Reading a nanobody interface with YafQ

The target is the bacterial mRNA interferase YafQ: MLRITYHNRFKKDFKKAKSRGLNMSHLNEVITMLAEEQPLPAKYREHSLTGNYKGFLECHVEPDWLLIYERRSDELILLLYRTGTHSDLF

The starting nanobody is: QLQLVESGGGLVQAGGSMRLSCAASRNILPYEMGWHRQAPGKQRELVAKIILDFPDYADSVKGRFTISRDNTKNTVYLQMNSLKVEDTAVYYCAAESFNRRLTYWGQGTQVTVSS

Computed backbone of the complex, before any changes:
Amino acid sequence: MLRITYHNRFKKDFKKAKSRGLNMSHLNEVITMLAEEQPLPAKYREHSLTGNYKGFLECHVEPDWLLIYERRSDELILLLYRTGTHSDLF
Amino acid sequence: QLQLVESGGGLVQAGGSMRLSCAASRNILPYEMGWHRQAPGKQRELVAKIILDFPDYADSVKGRFTISRDNTKNTVYLQMNSLKVEDTAVYYCAAESFNRRLTYWGQGTQVTVSS
């Protein structure tokens, strides 16, 4: 199981998502699958990012709720970078 | 099935401190973990809960109680400081499944705060 680490921006994003009433349990379910190195179901649409987020992956917790992360499987690390709506993050 | 076992309860003087532990039978990462309490003749109430490393507290315990988790030991803790007689209750550990409606409960541990 990967060790979960948090970027400071993710900590702020988490609080914002919670205050908006988003289902934080669904976010944790997705994070758990990532940390256990389970393949995400296709509906989460995991893909690589480019530009300012080059080197990060993205998936869709909900249609307009993104999670941006980095998997360093050789170091056993899952870095949670950002979460929020498309307009929050781009 | 997830099994939860609380420990650390007992008798303490008002103003004192106590730490409760909740040992889980398997990995706690996928659960929202929490502590609830029930005083005699009262409804069970949420005290604190934690998802990942992000805690939440009832107003009556903010600044006095701290919930934490150790995923390597499958254990959740409740550090209780500045205890009051009103904190006297049976304390229950709970685990709530994120993708299901299920809540798992421990058997409870008695905390008694004497003046």
């Amino acid at each position: 199981m990967l060790r979960i680490t948090y970027h400071n921006r993710f900590k702020k994003d988490f609080k914002k998502a919670k205050s908006r009433g988003l289902n934080m349990s669904h976010l944790n379910e997705v994070i758990t699958m990532l940390a256990e190195e389970q393949p995400l179901p296709a509906k989460y649409r995991e893909h690589s990012l480019t530009g300012n987020y080059k080197g990060f992956l993205e998936c869709h917790v909900e249609p307009d709720w993104l999670l941006i992360y980095e998997r360093r499987s050789d170091e056993l690390i899952l870095l949670l970078y950002r979460t929020g709506t498309h307009s929050d993050l781009f | 099935q997830l099994q939860l076992v609380e420990s650390g309860g007992g008798l303490v003087q008002a103003g004192g401190s106590m730490r409760l532990s909740c040992a889980a039978s398997r990995n706690i990462l996928p659960y929202e973990m929490g502590w609830h309490r029930q005083a005699p003749g009262k409804q069970r109430e949420l005290v604190a809960k934690i998802i990942l490393d992000f805690p939440d507290y009832a107003d009556s315990v903010k600044g006095r109680f701290t919930i934490s988790r150790d995923n390597t030991k499958n254990t959740v803790y409740l550090q209780m400081n500045s205890l009051k007689v009103e904190d006297t209750a049976v304390y229950y550990c709970a685990a709530e499944s994120f993708n299901r409606r299920l809540t798992y409960w421990g058997q409870g541990t008695q905390v008694t705060v004497s003046s």

The site is a mostly helical face of YafQ, where I4, Y6, F10, F14 and I31 offer nonpolar surface alongside the polar K18, S25, N28, E29 and E36. Numbering is sequential along each chain and follows no antibody scheme. All structures and outcomes here come from computation, and no affinity has been measured. Each trial changes the binder and is compared with the incumbent, the best design so far.

Q: What do L52I and F54Q in CDR2 do?

A: They are strongly disfavored by the calculation. In the incumbent, L52 lies against target Y6, N28 and I31, and F54 against target Y6, F10, K11 and F14. The variant cannot be placed reliably, but a polar glutamine probably suits this aromatic patch poorly, and isoleucine branches differently from leucine.

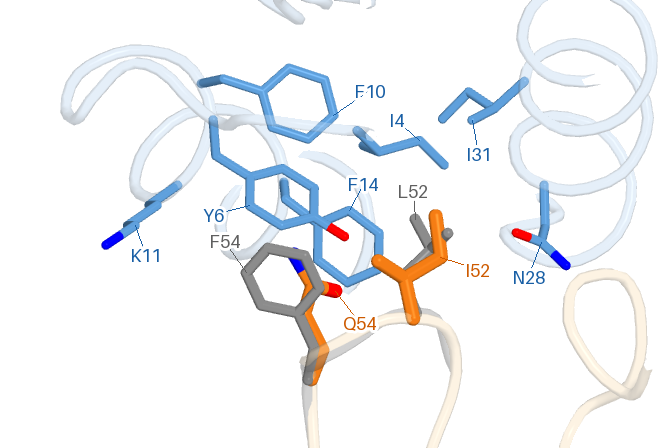
L52I and F54Q, overlaid on the earlier pose, with old side chains gray, new ones orange and target residues, including Y6, F14 and I31, blue. In every panel, a dashed line is a polar contact in that particular model; a bond that most other predictions lack is treated as absent in the text.

Q: How do D53I and F54D fare?

A: The variant is predicted to bind more weakly, and its position is uncertain. Isoleucine cannot make the side-chain hydrogen bond that D53 forms with target Y6, while aspartate at 54 would bring a charge among the target's rings. Either could be costly.

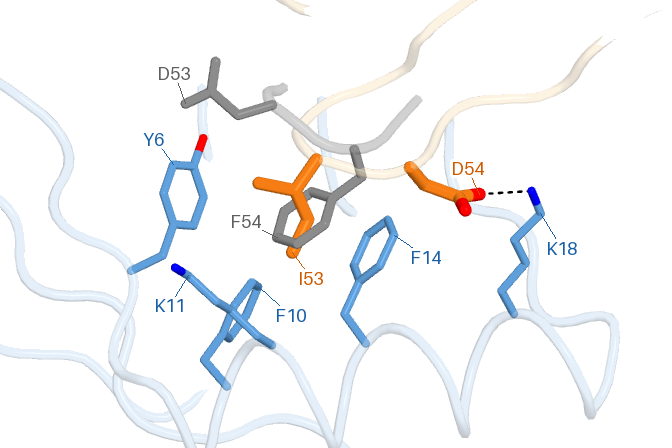
F54D and D53I with target Y6, F10, K11 and F14.

Q: What about L29F, F54Y and N99S, one in each CDR?

A: The result is inferior by the score, with no dependable pose. Binder L29 rests on target M1, I4 and T32, whereas N99 only grazes target E29. Larger side chains at 29 and 54 may disturb the fit.

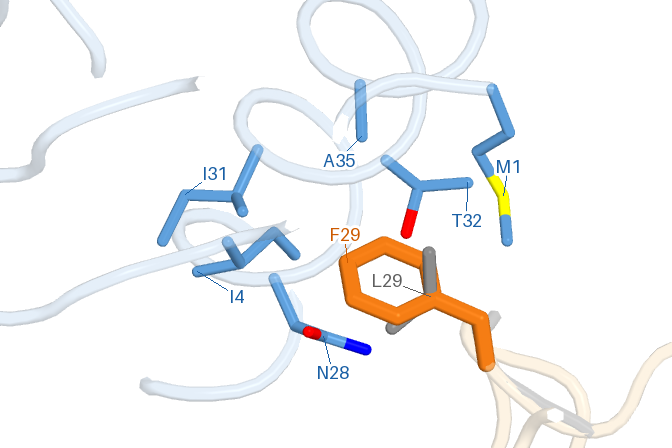
L29F, overlaid on the earlier pose, with target M1, I4 and T32.

Q: What follows from N27K, L29Y and L52F?

A: The set is predicted to be very damaging. It replaces the asparagine that hydrogen-bonds to target E36 and turns both packed leucines into rings. Crowding is plausible, though the model is too uncertain to show it.

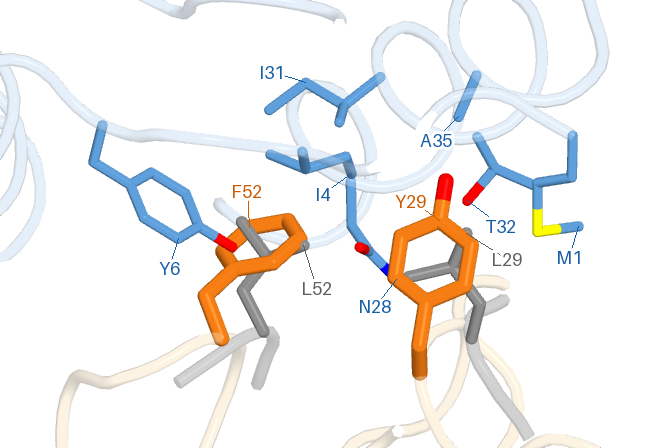
L52F and L29Y with target I4, Y6, I31 and T32.

Q: How do P30K in CDR1 and E96D and F98H in CDR3 compare?

A: They are favored by the calculation, and this variant becomes the incumbent. K30 touches target T32 as proline did and adds a backbone hydrogen bond to target N28, although binder N27 loses its bond to target E36. H98 keeps the contact with target S25, whose hydroxyl may suit a more polar ring. Neither acid at 96 makes lasting contact, and no single change can be credited.

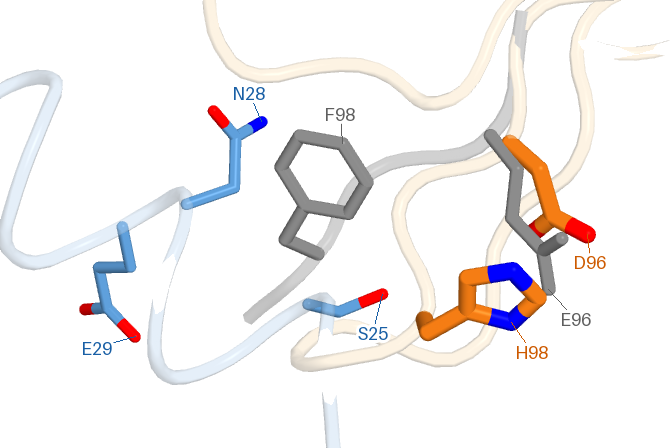
F98H and E96D with target S25, N28 and E29.

Q: What happens with K30P and R101G?

A: This design is predicted to bind more tightly, and both changes are carried forward. The restored proline keeps the contacts with target N28 and T32, so these do not require lysine. Binder N27 regains target E36, and binder N99 gains a hydrogen bond to target N23. Position 101 in CDR3 has no stable contact before or after, so any effect of glycine is presumably indirect, perhaps through loop shape.

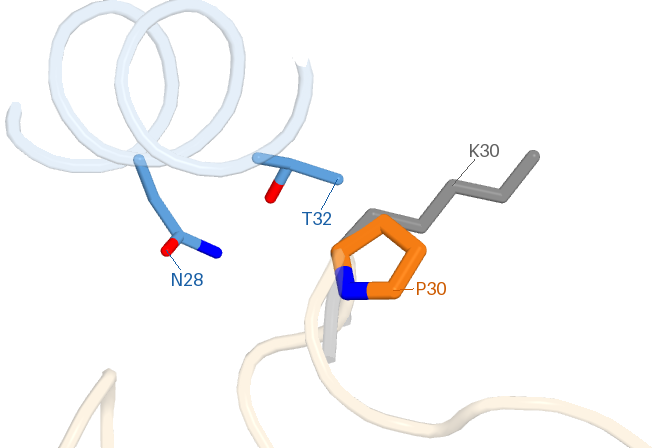
K30P with target N28 and T32.

Q: Where do L52F and F54Y rank?

A: They are far inferior by the score. The incumbent's L52 fits against target N28 and I31, where a ring may be too bulky, and tyrosine at 54 would add a hydroxyl to a largely nonpolar contact. No trustworthy pose is available to tell these ideas apart.

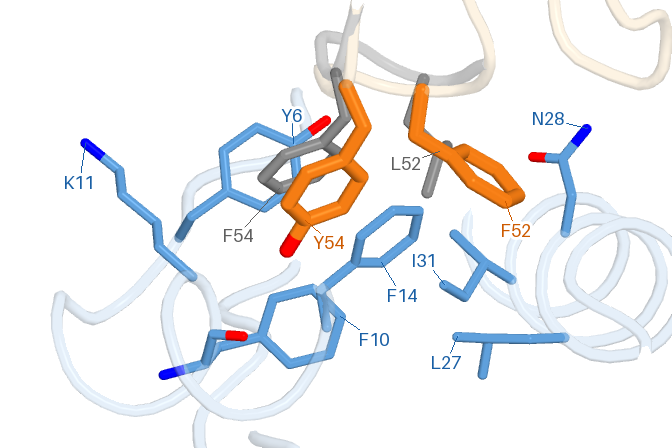
L52F and F54Y, overlaid on the earlier pose, with target Y6, F14, N28 and I31.

Q: What is the effect of L29H with F54I?

A: The pair is predicted to be strongly deleterious, and its contacts are unresolved. Histidine is a more polar partner than leucine for target I4 and T32. Isoleucine is hydrophobic but lacks the flat face that F54 presents to the target's aromatic residues.

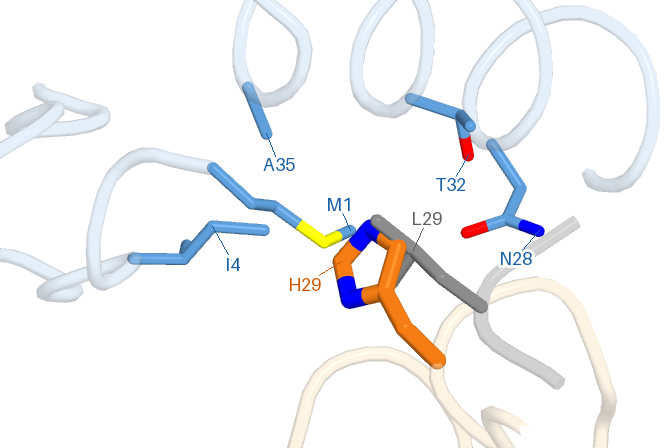
L29H with target M1, I4, N28 and T32.

Q: And L29T, D53L and F54I?

A: Binding is predicted to be much weaker, with no clear placement. Threonine offers target I4 less nonpolar surface, leucine gives up the hydrogen bond to target Y6, and the ring at 54 is gone. All three may contribute.

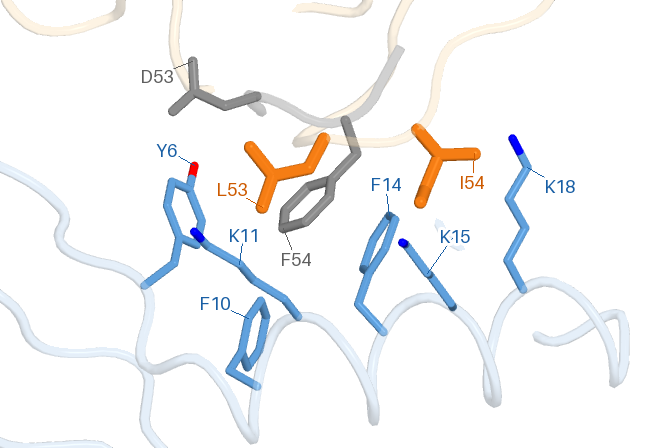
F54I and D53L with target Y6, F10, K11 and F14.

Q: What comes of P30N and L52H?

A: The calculation heavily disfavors them and settles on no pose. Replacing the proline beside target T32 may loosen CDR1, although lysine was accommodated there. Histidine at 52 may be too polar or the wrong shape for target I31.

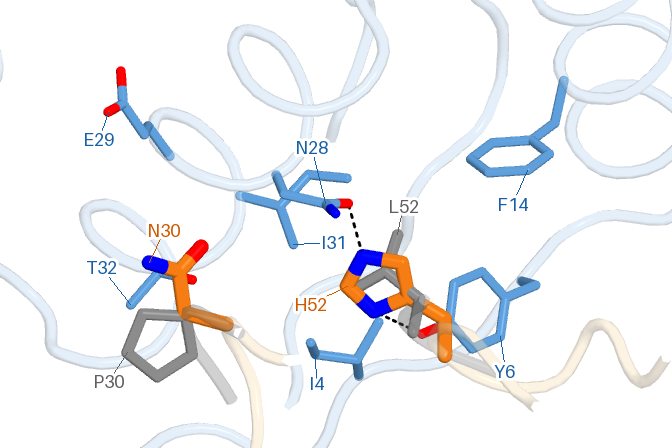
L52H and P30N with target Y6, N28, I31 and T32.

Q: How does a variant with L29W, P30S and D53M do?

A: It is much inferior by the score. Its geometry is uncertain, but tryptophan may overfill the space by target I4 and T32, serine lacks proline's rigidity, and methionine is a poor substitute for the carboxylate bonded to target Y6.

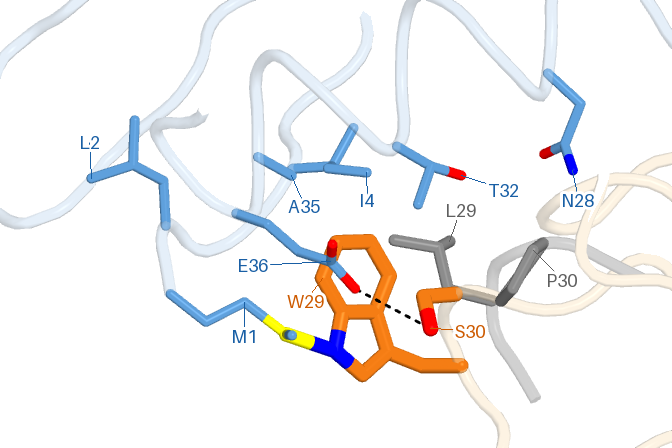
L29W and P30S with target I4, N28 and T32.

Q: What do Y31H, F54Y and D56E bring?

A: Together they are predicted to be highly damaging. In the incumbent, Y31 only brushes target N28, while D56 forms a salt bridge with target K18. Glutamate keeps that charge, so its extra length or the hydroxyl at 54 may matter, as might an indirect effect at 31. Without a credible pose, the cause stays open.

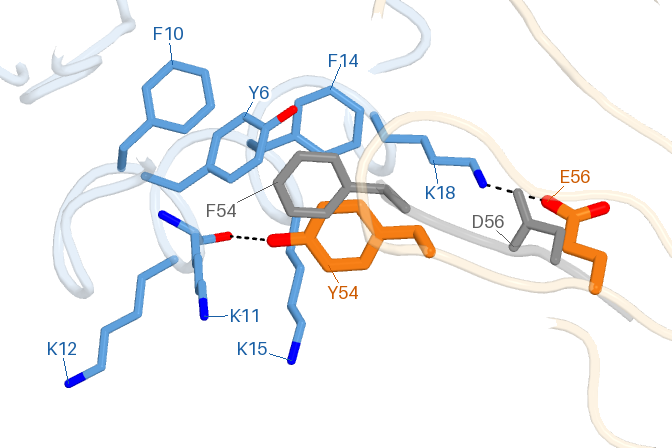
F54Y and D56E with target Y6, F14 and K18.

Q: What if the changes are L29I and N99S?

A: The variant is predicted to bind far more weakly and cannot be positioned with confidence. N99 in this incumbent hydrogen-bonds to target N23, E29 and the backbone of S25, a network that serine may be too short to span. Isoleucine may also fit target I4 and T32 less well than leucine.

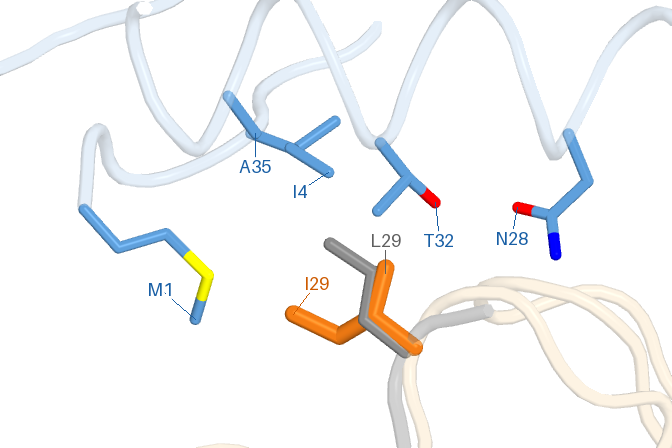
L29I, overlaid on the earlier pose, with target I4, N28 and T32.

Q: How do L29F and F54Y fare with N99 left in place?

A: They are sharply disfavored by the calculation, so here the pair is costly without N99S. The new contacts are unknown, but the result suggests limited room beside target I4 and T32, at the aromatic patch, or both.

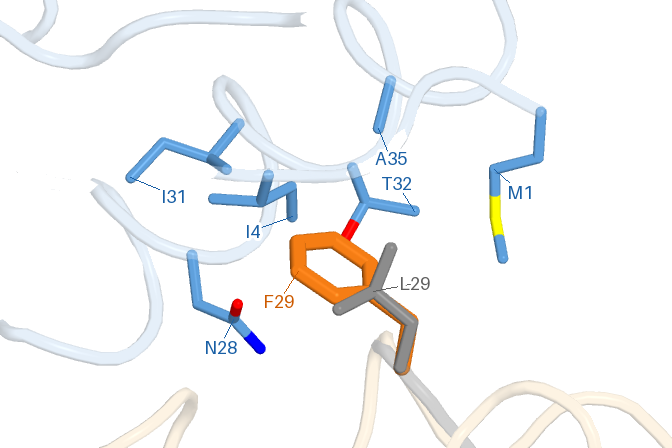
L29F, overlaid on the earlier pose, with target I4, I31 and T32.

Q: What results from F54I and N99H?

A: The combination is predicted to be severely deleterious and yields no reliable structure. It alters both the ring against target Y6 and F14 and the amide bonded to target N23 and E29. Histidine can form hydrogen bonds, but perhaps not with the same geometry.

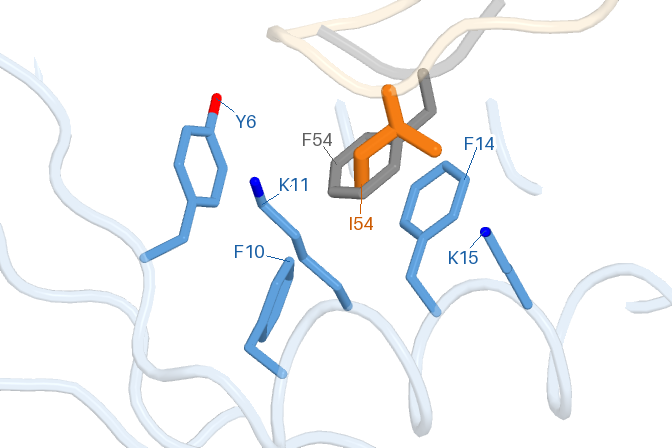
F54I with target Y6, F10, K11 and F14.

Q: What about N27S, L29D and N99L?

A: The design is inferior by the score, and the binder shifts. D29 forms a salt bridge with target R3, S27 merely skims target M1 and R3, and L99 lies on target T32 and M33 in place of its polar partners. Binder L52 trades target N28 and I31 for F10, while F54 trades target F10 for K15. The new contacts apparently do not repay those lost.

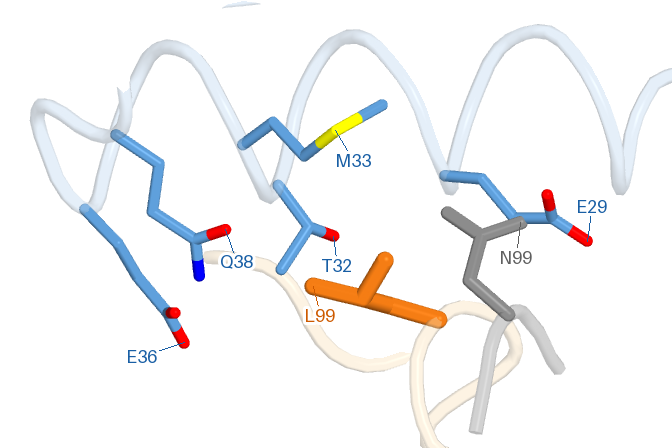
N99L, with the old binder overlaid on the new pose, and target E29, T32 and M33.

Q: What do S97N and H98K in CDR3 do?

A: They are predicted to be advantageous, and both are kept. Where S97 had no persistent contact, N97 hydrogen-bonds to target E29. Binder R100 now forms a salt bridge with the same glutamate, and N99 gains contact with target H26. K98 scarcely reaches target S25, on which H98 rested, so the benefit plausibly lies around target E29, though the two changes are not separated.

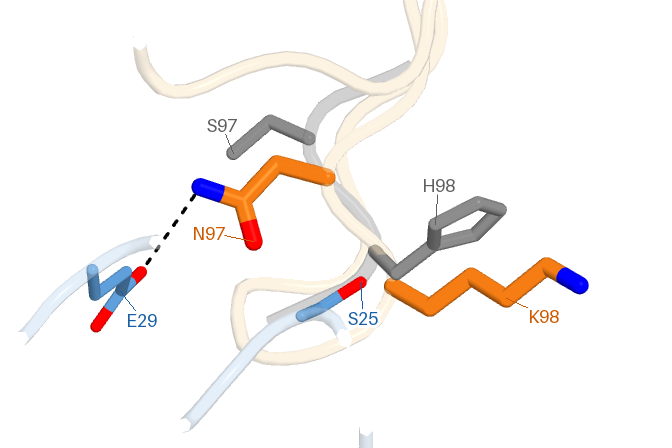
H98K and S97N with target S25 and E29.

The best design overall carries E96D, S97N, F98K and R101G. It is far superior to the start by the score, and its interface is predicted with moderate confidence.

Its sequence is: QLQLVESGGGLVQAGGSMRLSCAASRNILPYEMGWHRQAPGKQRELVAKIILDFPDYADSVKGRFTISRDNTKNTVYLQMNSLKVEDTAVYYCAADNKNRGLTYWGQGTQVTVSS

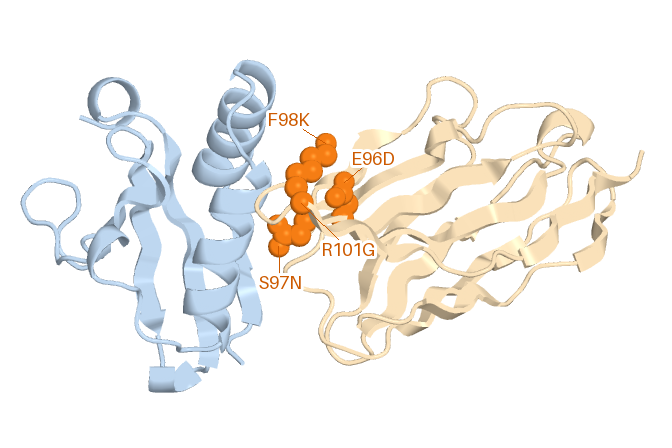
The final complex, with the target pale blue, the binder pale orange and side chains that differ from the start as orange spheres.

For this face of YafQ, the predictions favor closely fitted hydrophobic side chains: L29 on target I4 and T32, I51 on target F14 and M24, L52 on target Y6 and I31, and F54 among target Y6, F10 and F14. Around these, the favored design bonds N27 to target E36, D53 to target Y6 and D56 to target K18, with backbone hydrogen bonds linking positions 29 and 30 to target N28. In CDR3, the predictions favor hydrogen-bonding amides at 97 and 99 and a positive charge at 100, all engaging target E29.

They argue against replacing L29, L52, D53, F54 or N99, even with similar residues. Every variant that does so falls behind its incumbent, although each carries more than one change, so the cost at any one position remains an inference.